# Mutating a two-helix minibinder against glycine cleavage system H protein

The target was the glycine cleavage system H protein from Pezizomycotina, the lipoyl-carrying component of the machinery that breaks down glycine. Its binding site combined strands, loops and a helical stretch, with exposed hydrophobic side chains among acidic ones.

Target sequence: MSAAAIRVFTSLRRQAKKYTEEHEWIEVAGDGKTATIGITEYAANALGDVVFVELPAADTDVAAGETIGAVESVKSASDILCPVTGKIVEANTKLEESPKVINESPEEKGWFAKIELADPTELEGLMEKEVYLAKVEEADVES

Starting binder, 71 residues: SIYSPAEKEEKITQLILVIERNYRALEDEERFLRENPGAAPEEREATKKEIERTKRRIPKHYTFLIKVIND

Folding the sequences together gives this model.
């Protein structure tokens, strides 16, 4: 496989977000070692205007499913569960001053934390975007 | 100064409402445990975890509120 083909394949993989049933997204970087975590547009919309964000501390070891922080509006609160096992390497401190970025750009500028992956195989248990959107759409119809 | 006067006032109001909601939730959750000793173990454990999370957040809300007030 040529270097150009490897680069294209890696780029496509880096752009494919994975999703949890708890409305978190995770996007693995091109190096395959780090990932970015946030909440979905659905979760942000359900919360309403975000007023407060509790960020994780850098250099914290976390297990998959463990609470790493919280997002709150006047309407409700949501704990953010880590989709994977690893070490928190960065939190988006801009959210402390401007929590509304989560509403404005939940799946891009509103990222929550970056994590160094301990076990990349955990990503295999997460949903692709199409599966996640179908589940969210089904839940809205039935509720 | 990070906030305009209008933004500061709105943020303070919103944080007070968030704090009030968290205290009300804490009271309801503690009442549930007190009044329902026979509830399902998984329901009681989930409530205890939510109480812990609520207790963790309230001091952080006050810390942030003070920062906004002193902006």

The structures and binding effects described here were all predicted, not measured, and may be mistaken.

At the start, the binder's first helix lay against target V51 and the loop from S73 to S76. Its second helix faced target F52, E54 and D79, and both helices reached target E72. Each mutant was made from the best design so far and compared with it.

## I2K/N22H/R53H

The I2K/N22H/R53H mutant showed a loss in predicted affinity. In the binder's N-terminal loop, K2 replaced packing against target E97 with a salt bridge, while H22 on the first helix kept the hydrogen bond to target E72. On the second helix, R53 had packed and paired with target D79, which the shorter, mostly neutral histidine only grazed. That lost ion pair may have mattered, but the three mutations could not be separated.

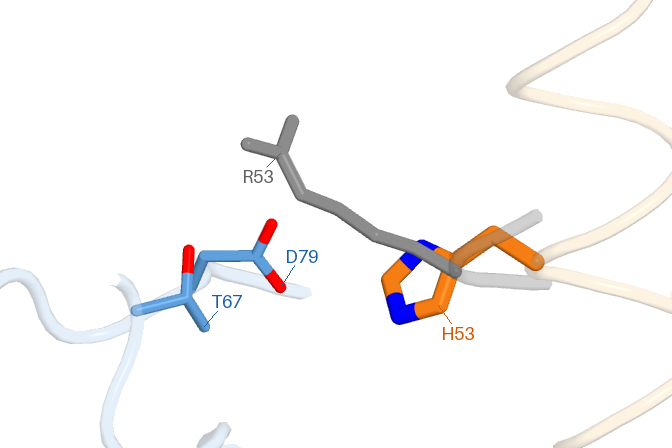
R53H near target T67 and D79, with the old side chain gray, the new one orange and target residues blue. Each close-up shows one of several predicted models, with close polar atoms joined by dashes; only those that persist from model to model count as bonds in the text.

## L17V/R21E

Given L17V/R21E, the binder was expected to fall short of the starting design in binding the target. V17 still rested on target V74, as leucine had. R21 had paired with target E72, hydrogen-bonded to the backbone of S73, V74 and S76, and packed against K75 and S76. Glutamate merely brushed V74. It can neither donate those hydrogen bonds nor pair with an acid, making it the likelier culprit.

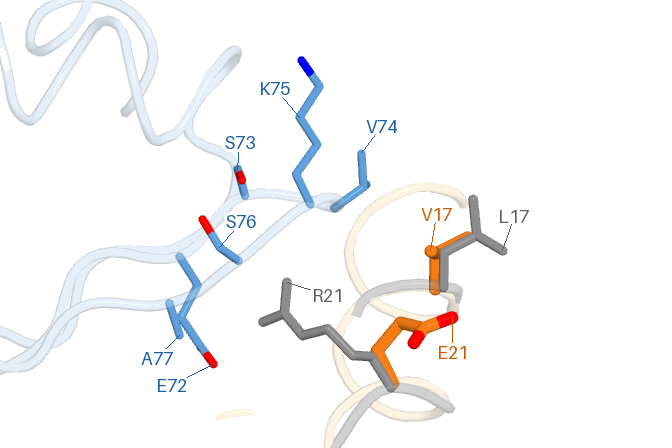
L17V/R21E beside target E72 and the segment from S73 to A77.

## L17F/F64W

L17F/F64W was predicted to leave the binder about as able to bind as before. F17 kept the contact with target V74. On the second helix, W64 retained phenylalanine's packing on target F52 and extended to E96 and E97, while binder R21 lost its hydrogen bond to the S76 backbone. The extra aromatic surface apparently bought nothing overall, and the starting design stayed.

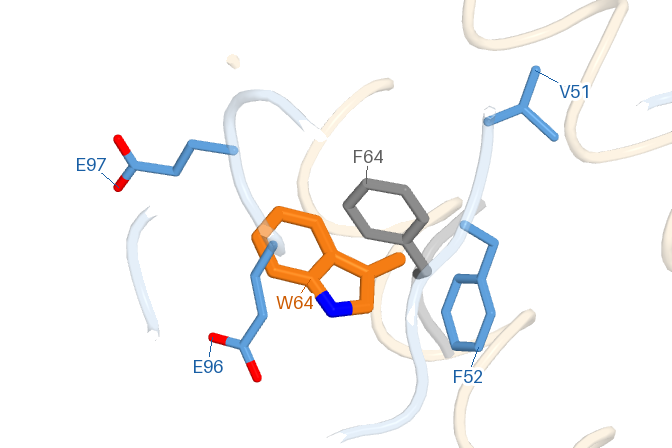
F64W with target V51, F52, E96 and E97.

## L15F/F64Y

When L15F/F64Y was introduced, predicted binding declined. Binder L15 had packed on target V51, whereas F15 turned to F52, which Y64 also contacted. Both rings may have competed for that surface, and the tyrosine hydroxyl gained no hydrogen bond to the target, but the contacts gave no firm explanation.

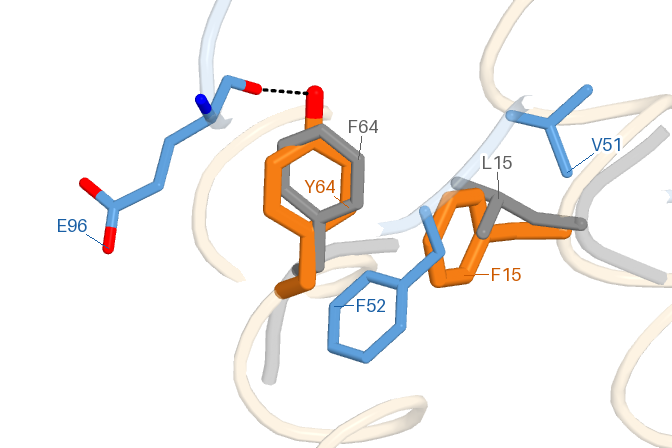
L15F/F64Y near target V51, F52 and E96.

## I2L/F64R

The I2L/F64R change seemed to help greatly, by prediction, and became the best design so far. L2 packed on target E97 just as isoleucine had. R64 kept the contact with target F52, added packing on E96 and hydrogen-bonded to its backbone. Arginine can lie along an aromatic ring while donating hydrogen bonds from its tip, which suits a hydrophobic patch with an acidic rim. It was the more plausible source of the gain, although I2L came with it.

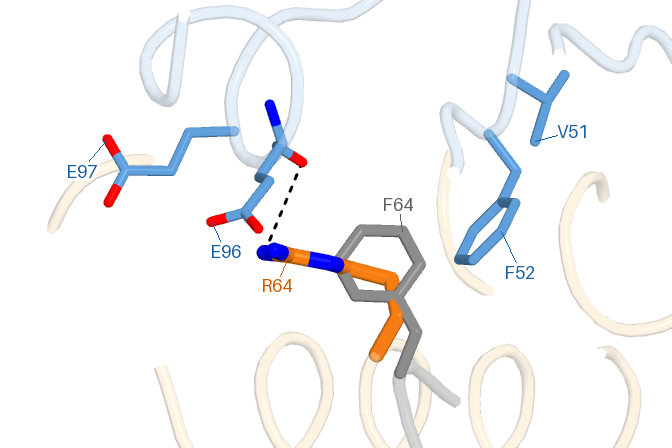
F64R among target V51, F52, E96 and E97.

## L2V/H61S

L2V/H61S brought a large loss in predicted affinity. V2 still touched target E97, but neighbouring binder Y3 lost a hydrogen bond to the E97 backbone. H61, on the second helix, had both packed on target F52 and hydrogen-bonded to E72, and serine hardly reached either. It was probably too short to link the aromatic and acidic parts of the site, and new packing by binder V18, R21 and R57 did not compensate.

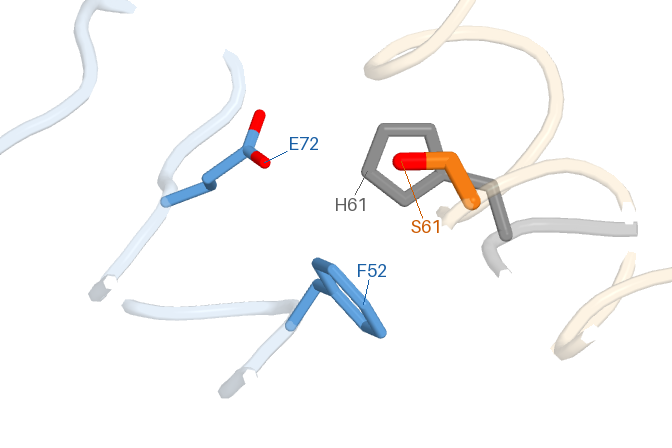
H61S opposite target F52 and E72.

## K11I/R57G

With K11I/R57G, the mutant was expected to bind far less well than the best design so far. K11 had only skimmed target E97 and P99, and isoleucine made no lasting contact. Glycine gave up much more, since R57 had packed on target E54 and formed salt bridges with E72 and D79. Binder L15 also left V51, and R64 left F52. Removing a cation from this acidic cluster probably hurt, and glycine may also have loosened the helix.

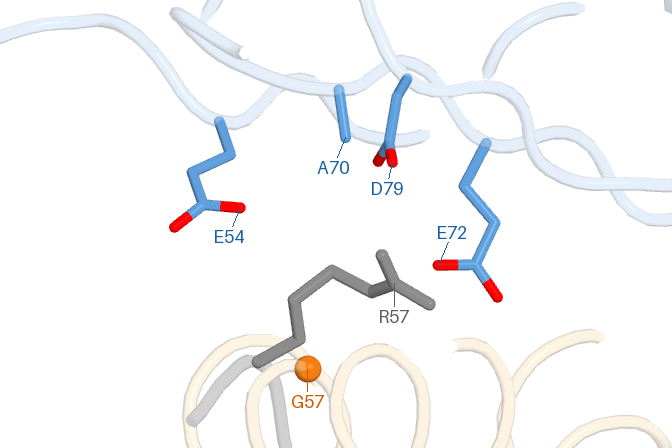
R57G facing target E54, A70, E72 and D79.

## K60R/R64K

K60R/R64K was predicted to leave the binder much less able to bind, despite conserving charge. R60 kept the salt bridge to target E54 and added packing. K64 stayed on target F52 but lost arginine's contacts with E96, including the backbone hydrogen bond. Binder L2 and Y3 also released E97, and L15 released V51. This suggested that position 64 depended on the reach and shape of the guanidinium group as well as any benefit from charge.

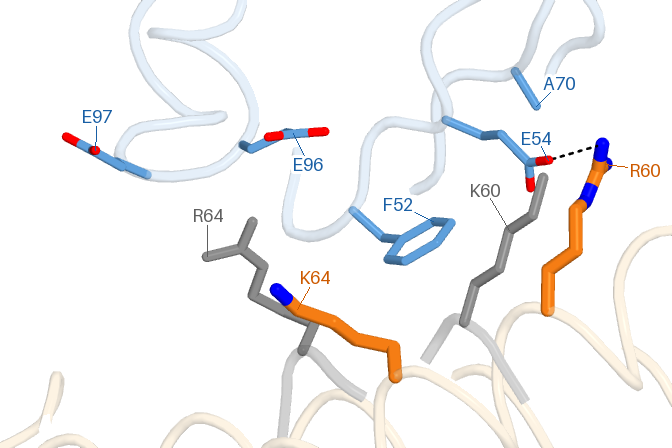
K60R/R64K with target F52, E54, A70, E96 and E97.

## Q14K/R21I

When Q14K/R21I was introduced, predicted binding fell steeply. Q14, on the first helix, had packed on target V51 and V74, while R21 had held E72 and the adjoining loop. The mutant could not be placed reliably on the target, so its new contacts were unknown. Isoleucine cannot supply arginine's polar interactions, though the lysine may have contributed to the loss.

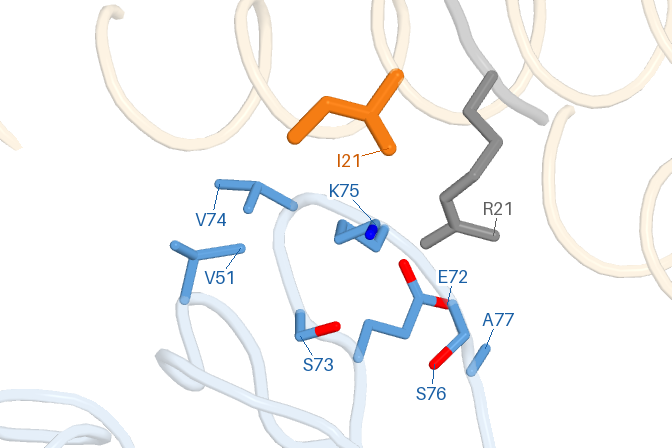
R21I with target V51, E72 and S73 to A77.

## N22S/H61R

The N22S/H61R change appeared to hurt predicted binding severely. Both original binder residues had hydrogen-bonded to target E72, and H61 had also packed on F52. No dependable binding mode emerged. Serine may have been too short and arginine too long to preserve that arrangement, even though a cation beside a glutamate looks attractive.

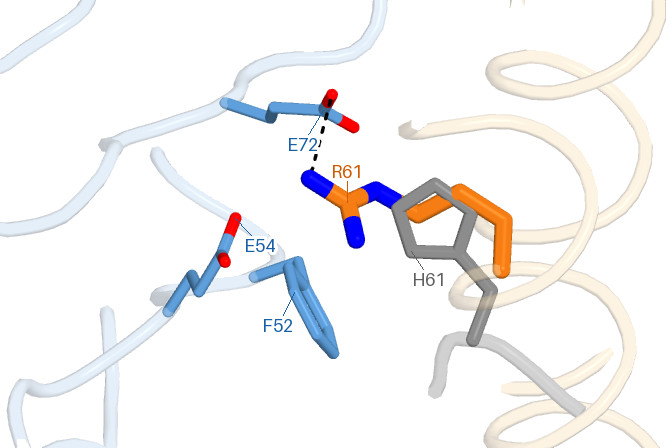
H61R near target F52, E54 and E72.

## Q14E/R53N

Q14E/R53N gave a gain in predicted affinity and became the best design so far. E14 retained glutamine's packing on target V51 and V74 and added a salt bridge to K100, a basic residue in this largely acidic site. N53 surrendered the salt bridge to target D79, while binder R21 gained packing on K75 and L15 lost it on V51. The new ion pair probably drove the gain. The result also showed that the R53 bridge was dispensable here, weakening it as an explanation for the first mutant.

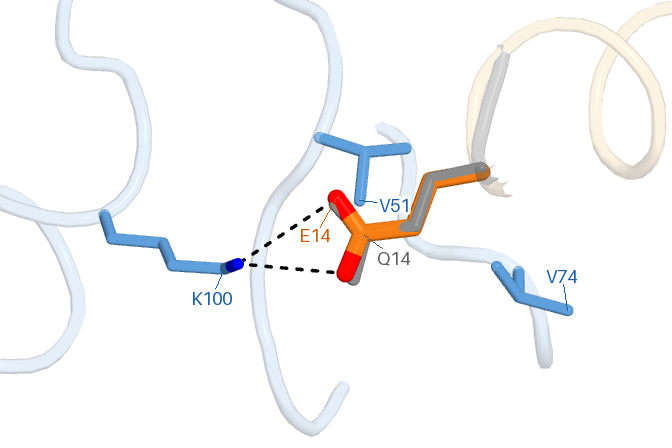
Q14E beside target V51, V74 and K100.

## E14Q/L15I

Given E14Q/L15I, the binder was expected to fall far short of the best design so far in affinity. Q14 kept target V51 but lost V74 and the K100 salt bridge. L15 had only brushed target V51 and F52, and isoleucine made no persistent contact. Binder L2, Y3 and R64 also lost interactions around E96 and E97. This supported a role for E14, but the drop exceeded the preceding gain, so the β-branched isoleucine may have added to it.

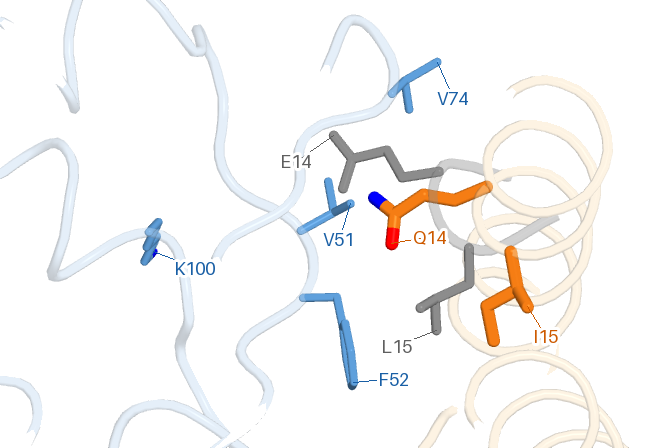
E14Q/L15I with target V51, F52, V74 and K100.

## R21M/E52K

R21M/E52K was thought to leave the binder less able to bind in the model. Methionine packed along target V74 to A77 but lacked arginine's E72 salt bridge and backbone hydrogen bonds. Binder position 52 made no sustained contact as either glutamate or lysine. Elsewhere, binder K49 gained a hydrogen bond to the target G65 backbone, while L2 and Y3 lost E97. Packing alone seemed a poor substitute for the polar contacts of R21.

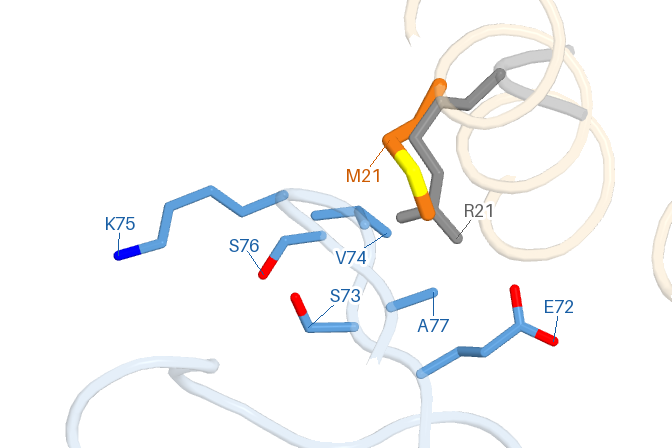
R21M alongside target E72 and S73 to A77.

## E14R/E50M

When E14R/E50M was introduced, predicted binding dropped sharply. R14 still packed on target V51 and V74 but exchanged the K100 salt bridge for one with target D49. Binder position 50 had no stable contact before or after. The ion pairs were apparently not equivalent, perhaps because arginine brought positive charge near K100, although an indirect effect of M50 remained possible.

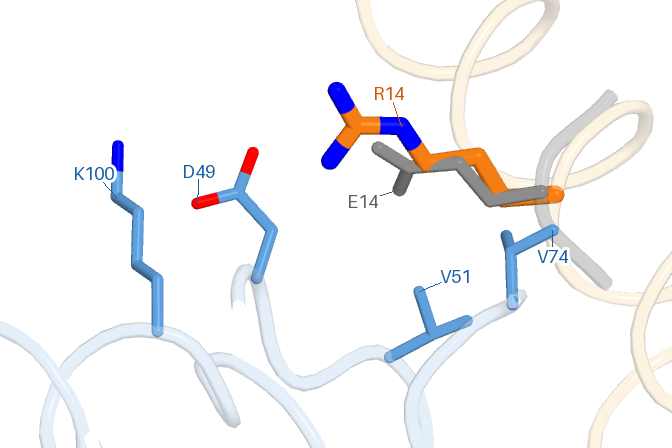
E14R among target D49, V51, V74 and K100.

## N22F/R57S/H61M

The N22F/R57S/H61M change looked very harmful to predicted binding. It removed the hydrogen bonds from binder N22 and H61 to target E72, along with the salt bridges R57 then made to E54 and D79. The mutant's position on the target was uncertain. Hydrophobic side chains and a short serine probably left these carboxylates without suitable partners.

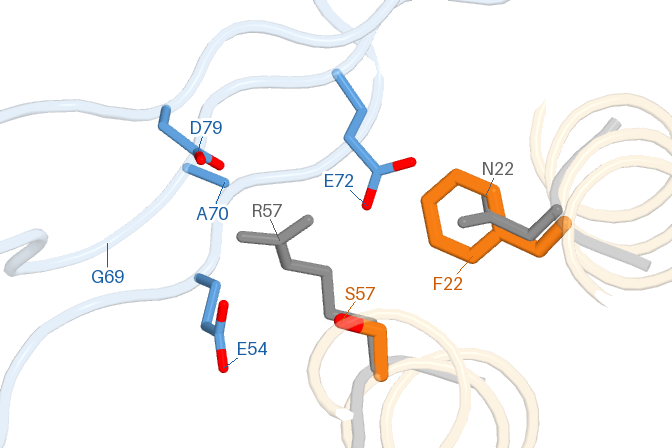
N22F/R57S, with the mutant laid onto the earlier design's pose, near target E54, E72 and D79.

## V18H/K49Q

V18H/K49Q produced a large loss in predicted affinity, again without a trustworthy pose. Binder V18 had packed on target V51, whereas binder K49 had scarcely reached T67. A larger, polar histidine may have fitted poorly in the valine's hydrophobic space, but neither mutation was tested alone.

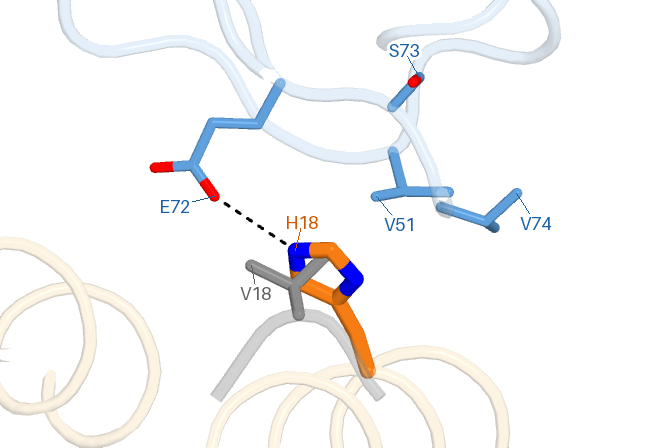
V18H near target V51, E72, S73 and V74.

## E20I/E29L/E50K

Given E20I/E29L/E50K, the mutant was expected to surpass the best design so far in binding, and it was kept. None of these binder positions held a steady target contact before or after, and the only addition was R57 packing on target A70. The contacts therefore explained little. Replacing three glutamates made the binder more positive, which may have suited the acidic target, particularly as E50 had sat near D79 in earlier designs.

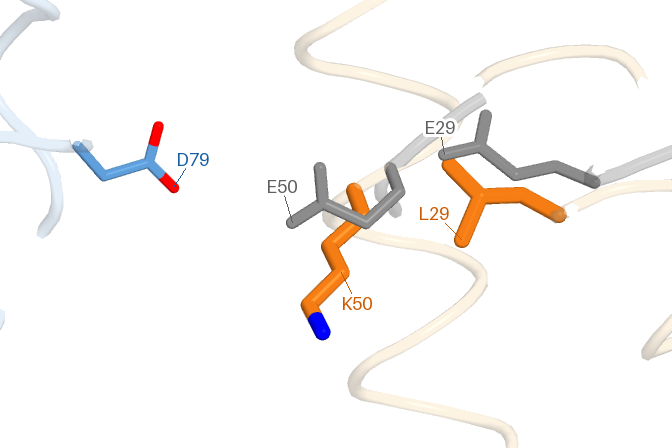
E29L/E50K, shown with target D79.

## The final design

That mutant was the best overall, with far stronger predicted binding than the start and a confidently modelled interface. It carried I2L/Q14E/E20I/E29L/E50K/R53N/F64R.

Final sequence: SLYSPAEKEEKITELILVIIRNYRALEDLERFLRENPGAAPEEREATKKKIENTKRRIPKHYTRLIKVIND

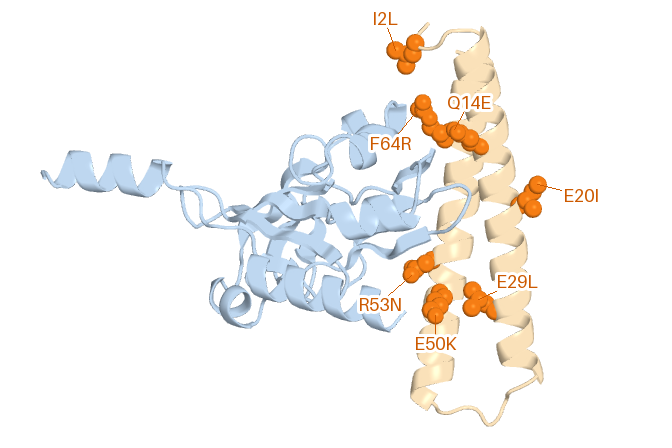
The whole final complex, with the target pale blue, the binder pale orange and side chains that differ from the start as orange spheres.

## What this target wants from a binder

The predictions favored a polar network around target E72. Binder R21 paired with it and hydrogen-bonded to the adjoining loop backbone, while N22 and H61 hydrogen-bonded to it directly. Basic side chains at binder positions 56, 57 and 60 met target E54, with R57 also reaching D79.

The hydrophobic surface was best served partly by side chains that could both pack and make polar contacts. Binder H61 and R64 covered target F52, with R64 also bonding to the E96 backbone. Binder E14 lay on V51 and V74 and, like E10, paired with K100. Leucines at binder positions 2, 15 and 17 supplied further packing, and Y3 held the E97 backbone.

Because mutations always came in groups, the individual preferences remain inferences. The predictions argued against replacing R21, shortening R57, changing H61, putting lysine at 64, placing a cation at 14 or putting a bulky polar residue at 18. They favored trimming acidic residues outside the interface while keeping those that faced target K100.